User: The target is an antitoxin SocA-like Panacea domain-containing protein from the TACK group.

Target sequence: MVLTGRLALLSRFIGFLEDRLGYQFKVEEEFDKRFRLQKYVFFARFFGLDLGYDFNLYMHGPYSPELAKDYYELSRWKVRPEGADLPCNFKAEEYVRLLLNKDDEWLEAAATILDVWENNKSKPGFDLNKLIHHVSTIKPHIGEDKIKGVIKDLKNSNLLS

Starting minibinder sequence: MKFSKKAIELIKELVFDISFNKNINLDEIVEDIKEILEAAGYEDEVDEEELKEAIKEIKRRMR

Co-folded model of the target and the binder:
Amino acid sequence: MVLTGRLALLSRFIGFLEDRLGYQFKVEEEFDKRFRLQKYVFFARFFGLDLGYDFNLYMHGPYSPELAKDYYELSRWKVRPEGADLPCNFKAEEYVRLLLNKDDEWLEAAATILDVWENNKSKPGFDLNKLIHHVSTIKPHIGEDKIKGVIKDLKNSNLLS
Amino acid sequence: MKFSKKAIELIKELVFDISFNKNINLDEIVEDIKEILEAAGYEDEVDEEELKEAIKEIKRRMR
């Protein structure tokens, strides 16, 4: 079986996630694995790897229906992902440093924060306090202290500057 | 036409995600979910009008 284009890149990226983050590619079986893959792909563009998916802000943070189509297709083909040959401009070590050992709540919050920031940072008067308020309003189940902690992590990775 | 148990579970999951406080067009939601169901192997169960009705029912029950 031969994968080409975006599917081949996604397959290699999934292999990278398995090797470096301990991700398990079980998208047909487990919601958690679908959720995490969505977030992991969303984050990649901020580290120089654009897989070409468009994301919308949904209940569990940014989500791409096109990505879901592709990961189901990969899963049905029973292709084992391989973690080699990602583009050299991908800042893989910085990516892993931020994302390793993060739980689902952190991932949802961080992706939501990044999406809100990127869509609003150019508006007059938009600052970190408004970011915290906006995210708290959209995601009331995520406490303000958690949001502040996630913002600190993202700033330490140079993502909210 | 009736959806299998697994297809219904996936439809509910996707509706829950997409419908959270969004002004997304129902036709866009139906199209996205239809394409995901087809990719996931449920192509024989997907009728657009039946899917649209199922989505509306699920959204009503979520309120």
């Amino acid at each position: 079986m031969v994968l080409t284009g975006r599917l081949a890149l996604l397959s290699r990226f999934i292999g990278f996630l398995e090797d470096r983050l301990g991700y398990q590619f079980k998208v047909e079986e487990e919601f958690d694995k679908r959720f995490r893959l969505q977030k992991y792909v969303f984050f990649a563009r901020f580290f120089g790897l654009d897989l070409g998916y468009d994301f919308n802000l949904y209940m569990h943070g940014p989500y791409s229906p096109e990505l879901a189509k592709d990961y189901y297709e990969l899963s049905r083909w029973k292709v084992r992902p391989e973690g080699a040959d990602l583009p050299c401009n991908f800042k893989a070590e910085e990516y892993v440093r931020l994302l390793l050992n993060k739980d689902d709540e952190w991932l949802e919050a961080a992706a939501t924060i990044l999406d809100v920031w990127e869509n609003n940072k150019s508006k007059p008067g938009f600052d970190l306090n408004k970011l915290i308020h906006h995210v708290s309003t959209i995601k009331p189940h995520i406490g303000e202290d958690k949001i502040k902690g996630v913002i600190k992590d993202l700033k330490n990775s140079n993502l909210l500057s | 036409m009736k959806f299998s148990k697994k297809a219904i579970e996936l439809i509910k999951e996707l509706v829950f995600d997409i419908s959270f406080n969004k002004n997304i067009n129902l036709d866009e939601i139906v199209e996205d979910i239809k394409e995901i169901l087809e990719a996931a192997g449920y192509e024989d169960e997907v009728d657009e009008e039946e899917l649209k009705e199922a989505i509306k029912e699920i959204k009503r029950r979520m309120r």

Reply: The structures and effects on binding discussed here come from a prediction model, so they are presumably sensible estimates, but none is a measurement.

User: The first mutant is I18Q/K22S/A39V. Binder Ile18 rests on target Tyr58, Lys22 has no consistent partner, and Ala39 touches target Lys69 while its backbone hydrogen-bonds to Arg76. What happens?

Reply: The predicted effect is negative, and the starting design remains the reference. The mutant has no reliable placement on the target. Glutamine may suit the Tyr58 ring less well than a hydrophobic residue, or branched valine may crowd helix 2, but their effects cannot be separated here.

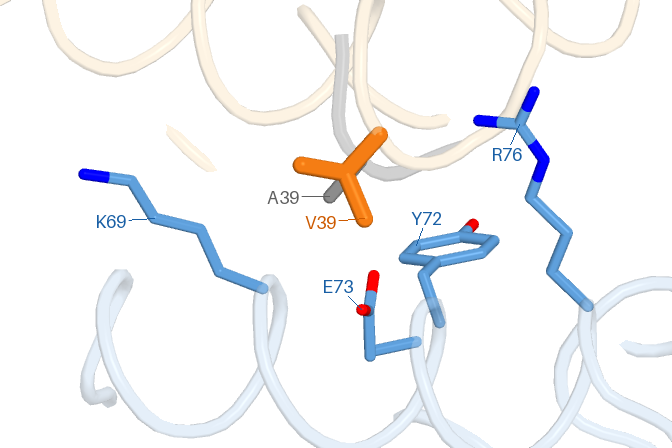
A39V is shown near target Lys69, Tyr72, Glu73 and Arg76, with the old side chain gray, the new one orange and target residues blue. Here and below, any dashes link polar atoms that lie close in one sampled model; a bond that most other predictions lack is treated as absent in the text.

User: What about D17E? Asp17, in the binder's helix 1, contacts and hydrogen-bonds to target His60, and shares a backbone hydrogen bond with Met59.

Reply: This has a large positive predicted effect and becomes the reference. Glu17 keeps those interactions, adds hydrogen bonds to the backbone of target Met59 and His60, and packs against Tyr58, Met59 and Tyr63. The extra methylene probably lets the carboxylate reach the loop's backbone NH groups, outweighing the loss of binder Ala39's bond to Arg76.

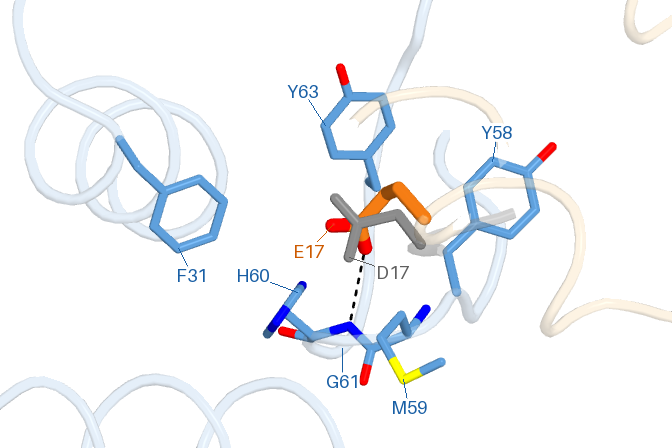
D17E is shown with target Tyr58, Met59, His60 and Tyr63.

User: Next door, binder Ile18 lies against target Tyr58. How does I18L fare?

Reply: The predicted effect is positive, so Leu18 joins Glu17 in the reference. Leucine touches both Tyr58 and Tyr63 of the target, and binder Asn21 gains a hydrogen bond to the backbone of target Leu57. Leucine branches farther from the main chain than isoleucine, which may help it reach both rings.

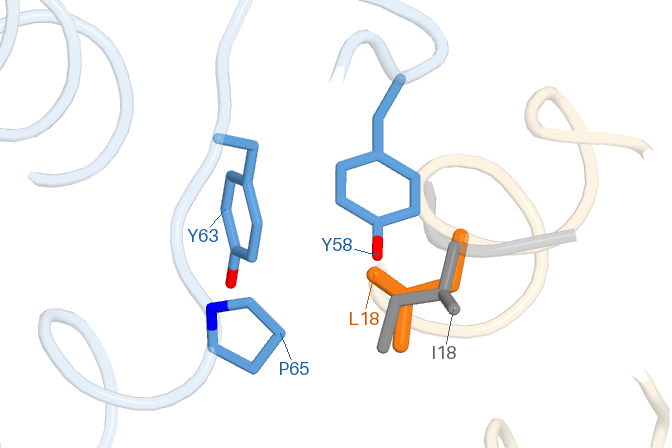
I18L is shown beside target Tyr58, Tyr63 and Pro65.

User: A39G removes the methyl group of binder Ala39, which touches target Lys69 from helix 2. Does that matter?

Reply: The predicted effect is essentially neutral, and the reference keeps alanine. Gly39 gives up the Lys69 contact but makes backbone hydrogen bonds with target Glu73 and Arg76. These changes may roughly cancel.

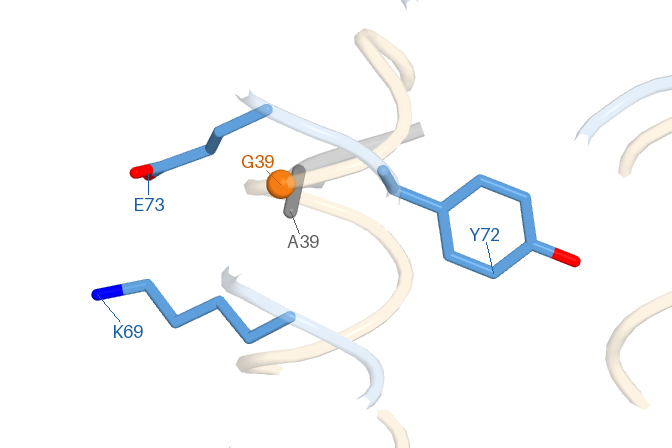
A39G is shown with target Lys69, Tyr72 and Glu73.

User: Consider E17Y/I24M/G41A. Binder Glu17 bonds to the target's Met59 and His60, while in the binder's loops Ile24 meets Tyr58 and Gly41 grazes Arg76.

Reply: Here the predicted effect is strongly negative, with no dependable binding arrangement, and none of these is kept. Tyr17 is a plausible cause, since a bulky ring cannot reproduce the carboxylate's hydrogen bonds, though the other substitutions may contribute.

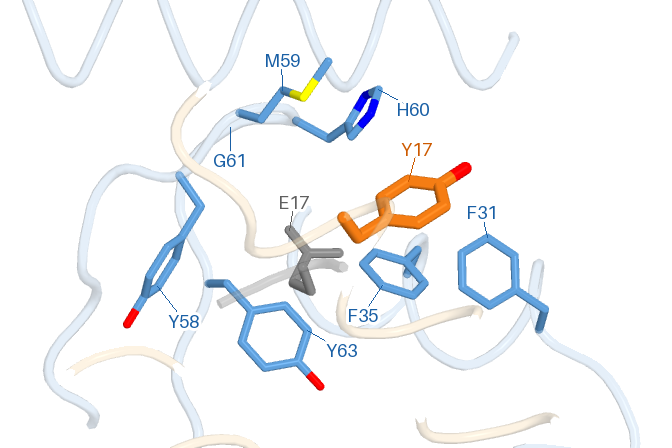
E17Y is shown near target Phe31, Tyr58, Met59, His60 and Tyr63.

User: And E17N alone? It puts an amide where the binder's glutamate engages target Tyr58, Met59, His60 and Tyr63.

Reply: The reference stays, because the predicted effect is again strongly negative. Asn17 retains only the Tyr63 contact. Nearby, binder Phe20 loses target Met59 and Lys139, and Asn21 loses its bond to Leu57. Asparagine is short like aspartate and also uncharged, so this site appears to favor both reach and a carboxylate.

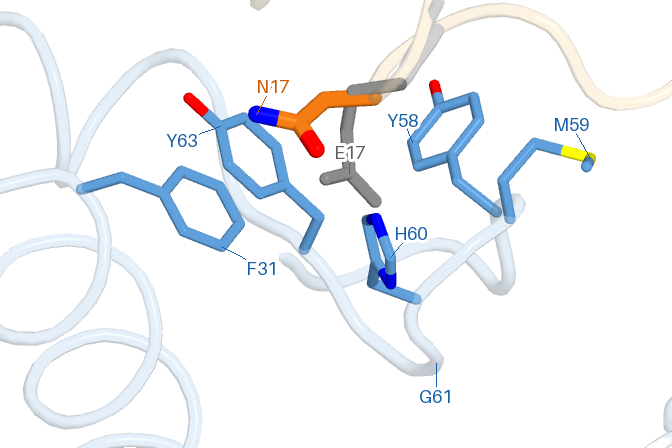
E17N is shown with target Tyr58, Met59, His60 and Tyr63.

User: Binder Phe20, late in helix 1, spreads over target Leu57, Tyr58, Met59 and Lys139. What does F20L do?

Reply: Its predicted effect is negative, and it is not adopted. Leu20 reaches only Met59. Binder Glu17 stops packing on that residue and Asn21 loses its bond to Leu57, although Ala39 regains its bond to Arg76. Leucine seems to give up the ring's broad coverage without supplying another interaction in its place.

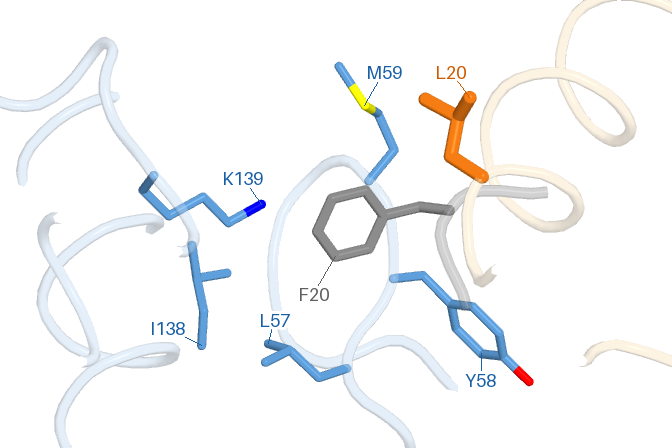
F20L is shown among target Leu57, Tyr58, Met59, Ile138 and Lys139.

User: Binder Ala40, in helix 2, sits against target Tyr72. How about A40M?

Reply: A large negative effect is predicted, so alanine stays. The model cannot place this mutant with confidence, leaving no new contacts to interpret. Helix 2 may lie too close to the tyrosine to accommodate a long side chain.

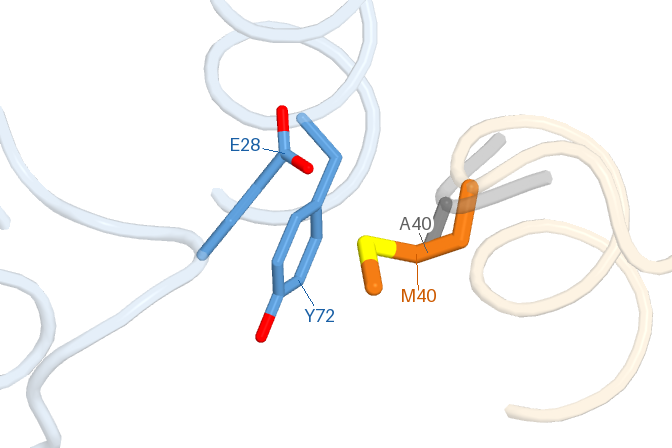
A40M is shown near target Glu28 and Tyr72.

User: Binder Leu10 also touches target Tyr72, from helix 1. What is the result of L10F?

Reply: The predicted effect is strongly negative, with no trustworthy pose, and the reference is unchanged. Aromatic rings can pack well together, but they need room. A rigid phenyl group here may crowd Tyr72 or disturb the packing of the binder's own helices.

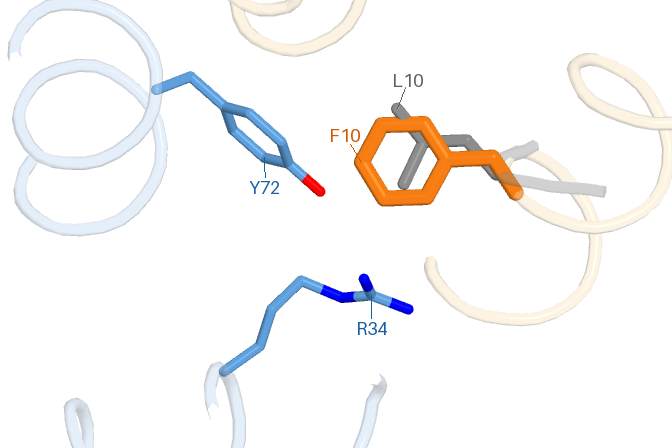
L10F is shown with target Arg34 and Tyr72.

User: Take F20S/E28K/D32F. Binder Phe20 covers target Leu57, Tyr58, Met59 and Lys139. In helix 2, Glu28 has no lasting target contact and Asp32 lies on target Pro65.

Reply: Together they have a positive predicted effect, and all three enter the reference. Ser20 touches target Met59 and hydrogen-bonds to its backbone, Phe32 lies on Pro65, and Lys28 still has no regular partner. Binder Ile36 also gains contact with Lys69. Serine's bond may compensate for the lost ring, and an aromatic face generally suits proline, but no substitution can be credited individually.

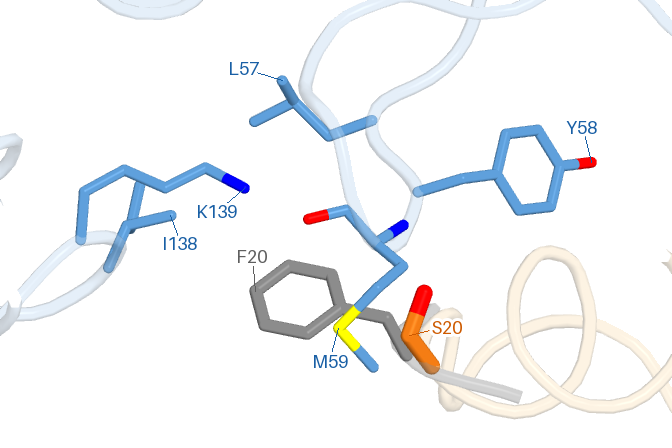
F20S is shown among target Leu57, Tyr58, Met59, Ile138 and Lys139.

User: What of S20V/F32D/E35W? Binder Ser20 bonds to the backbone of target Met59, Phe32 covers Pro65, and Glu35 only brushes Lys69.

Reply: The predicted effect is negative, so the reference holds. Val20 touches Tyr58 and Met59 but has no hydroxyl for the hydrogen bond. Asp32 still meets Pro65, and Trp35 hardly reaches Lys69. Binder Ile36 loses Lys69, and Glu38 loses its backbone bond to Arg76. Removing the hydroxyl, the ring at 32, or both could account for the decline.

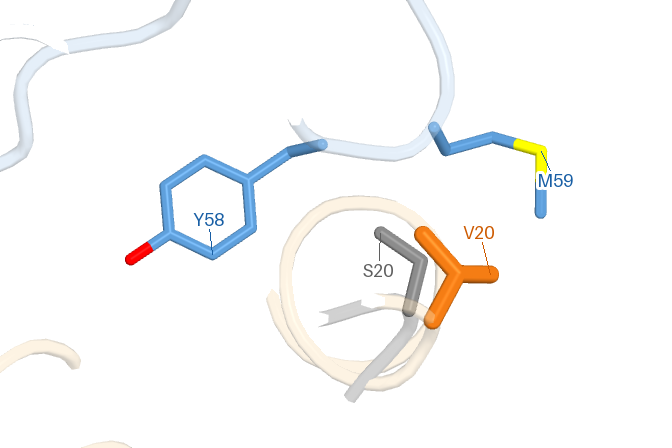
S20V is shown beside target Tyr58 and Met59.

User: In F16Q/S19A/A39G, the binder's Phe16 starts out against target Met59 and His60, Ser19 has no stable partner, and Ala39 touches Lys69. What is predicted?

Reply: A strongly negative effect, with no credible placement, so nothing carries forward. A39G alone was neutral in an earlier reference and Ser19 makes no steady contact, which points tentatively to F16Q. A polar amide would probably cover the methionine and histidine less well than a ring does.

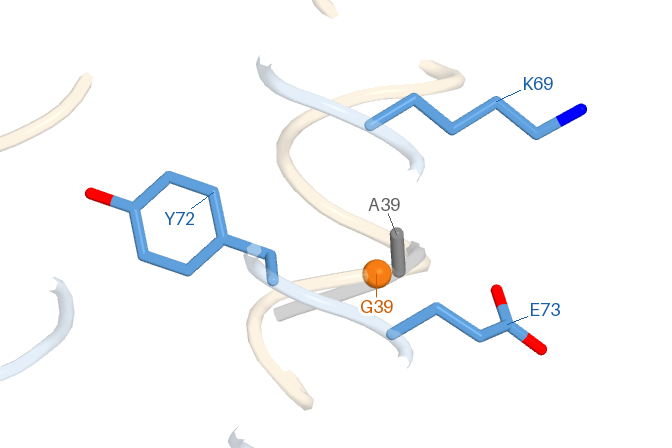
A39G is shown near target Lys69, Tyr72 and Glu73, with the mutant overlaid on the earlier design's pose.

User: How does F16Q/F32N/A40N compare? Those binder residues currently touch target Met59 and His60, Pro65, and Tyr72, respectively.

Reply: Its predicted effect is also strongly negative. The pose is uncertain, and the reference stands. Each substitution turns a nonpolar contact into an amide, which is costly to bury without a hydrogen-bond partner. Asn40 may also be too large, as suspected for methionine there, but the contributions are not separable.

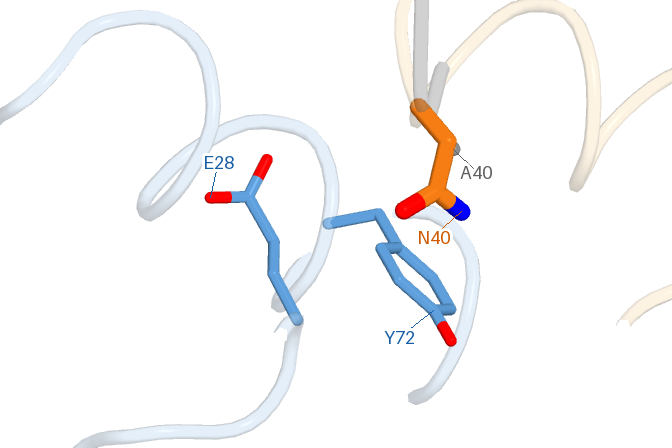
A40N is shown near target Glu28 and Tyr72, with the mutant overlaid on the earlier design's pose.

User: E13H/F16M/S20T changes one face of helix 1. Binder Glu13 touches target Phe31 and forms a salt bridge with Arg34, Phe16 meets Met59 and His60, and Ser20 bonds to Met59.

Reply: The prediction is a large negative effect without a well-defined pose, and these are dropped. Histidine lacks the negative charge that complements Arg34, methionine lacks the flat ring, and threonine adds a methyl beside the hydroxyl. Any of those could matter.

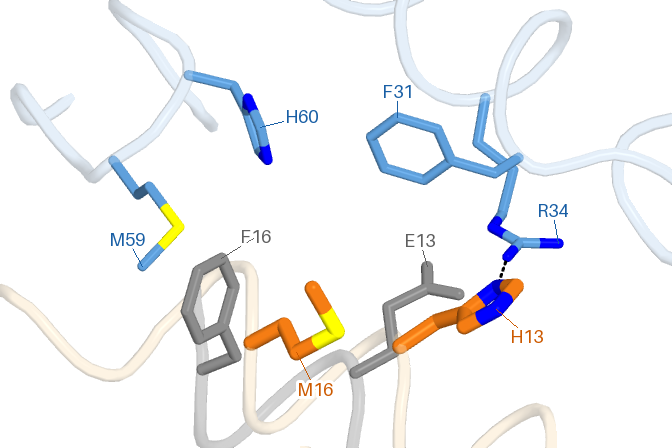
E13H and F16M are shown with target Phe31, Arg34, Met59 and His60.

User: And E13V/L18M/F32W? Binder Glu13 engages target Phe31 and Arg34, Leu18 touches Tyr58 and Tyr63, and Phe32 sits on Pro65.

Reply: The predicted effect comes out negative, leaving the reference as it is. Val13 only skims Arg34 and Tyr72, while Met18 adds Pro65 and Trp32 adds Glu66. Binder Glu17 takes over the Phe31 contact and Arg34 salt bridge, but loses Tyr58 and its backbone-to-backbone bond with Met59. Phe16 loses Met59 too. One reading is that, without Glu13, the arginine draws Glu17 away from its usual position on the loop.

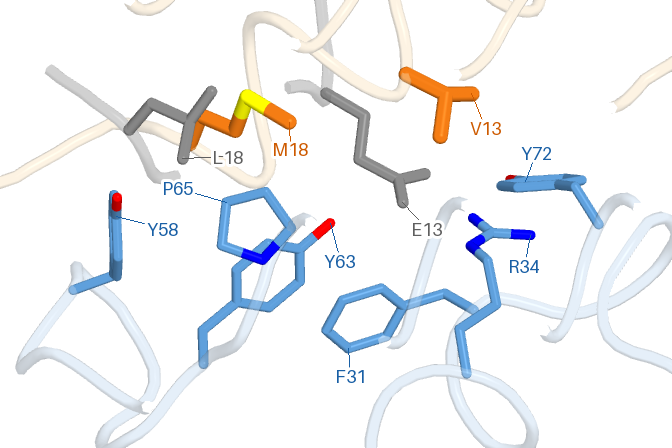
L18M and E13V are shown with target Phe31, Arg34, Tyr58, Tyr63, Pro65 and Tyr72.

User: What about F16Q/E17N/A39G? Binder Phe16 and Glu17 both engage target Met59 and His60, and Ala39 touches Lys69.

Reply: The predicted effect is strongly negative, no convincing pose emerges, and the mutant is set aside. E17N was very unfavorable alone and may be enough to explain this, so the result says little more about Phe16.

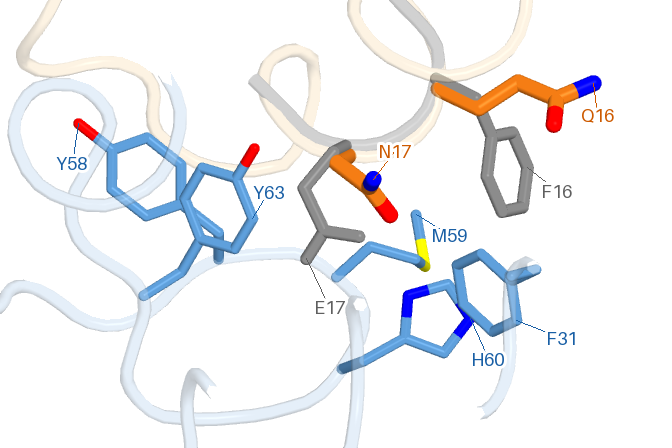
E17N and F16Q are shown near target Tyr58, Met59, His60 and Tyr63, with the mutant overlaid on the earlier design's pose.

User: Which design comes out best overall?

Reply: The one carrying D17E/I18L/F20S/E28K/D32F. It has a confidently modelled interface and a large positive predicted effect relative to the start.

Final sequence: MKFSKKAIELIKELVFELSSNKNINLDKIVEFIKEILEAAGYEDEVDEEELKEAIKEIKRRMR

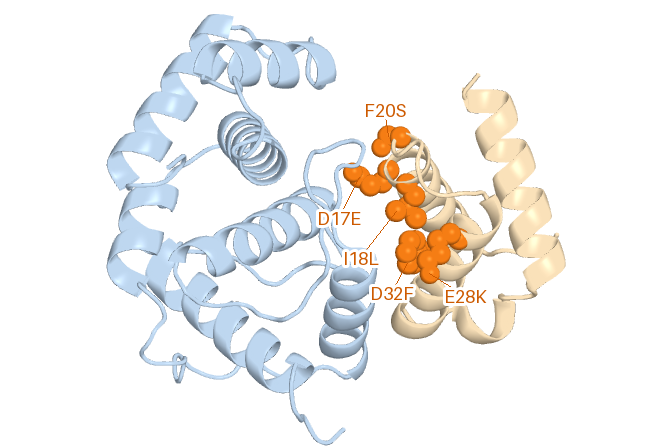
The whole final complex is shown with the target pale blue, the binder pale orange and the side chains that differ from the start as orange spheres.

User: So what does this target want from a binder?

Reply: Above all, the predictions favor a close fit to the target's loop from Leu57 to Tyr63. Binder position 17 does best with glutamate, whose length and carboxylate suit Met59 and His60. Leucine at 18 spans Tyr58 and Tyr63, and Asn21 bonds to the Leu57 backbone. Phe16 against Met59 and His60, and Glu13 opposite Arg34, also look worth keeping, though they were only changed in combinations.

On the target's helical surface, the models favor nonpolar contacts of the right size: binder Leu10 and Ala40 against Tyr72, with Ile36 stretching from Pro65 to Tyr72. Position 39 accepts alanine or glycine. A serine at 20 bonding to Met59 and a phenylalanine at 32 over Pro65 are favored as a set with Lys28.

The predictions argue against shortening or neutralizing Glu17, putting leucine at 20, and adding bulk at 10 or 40 beside Tyr72. More tentatively, they disfavor replacing the nonpolar contacts with amides.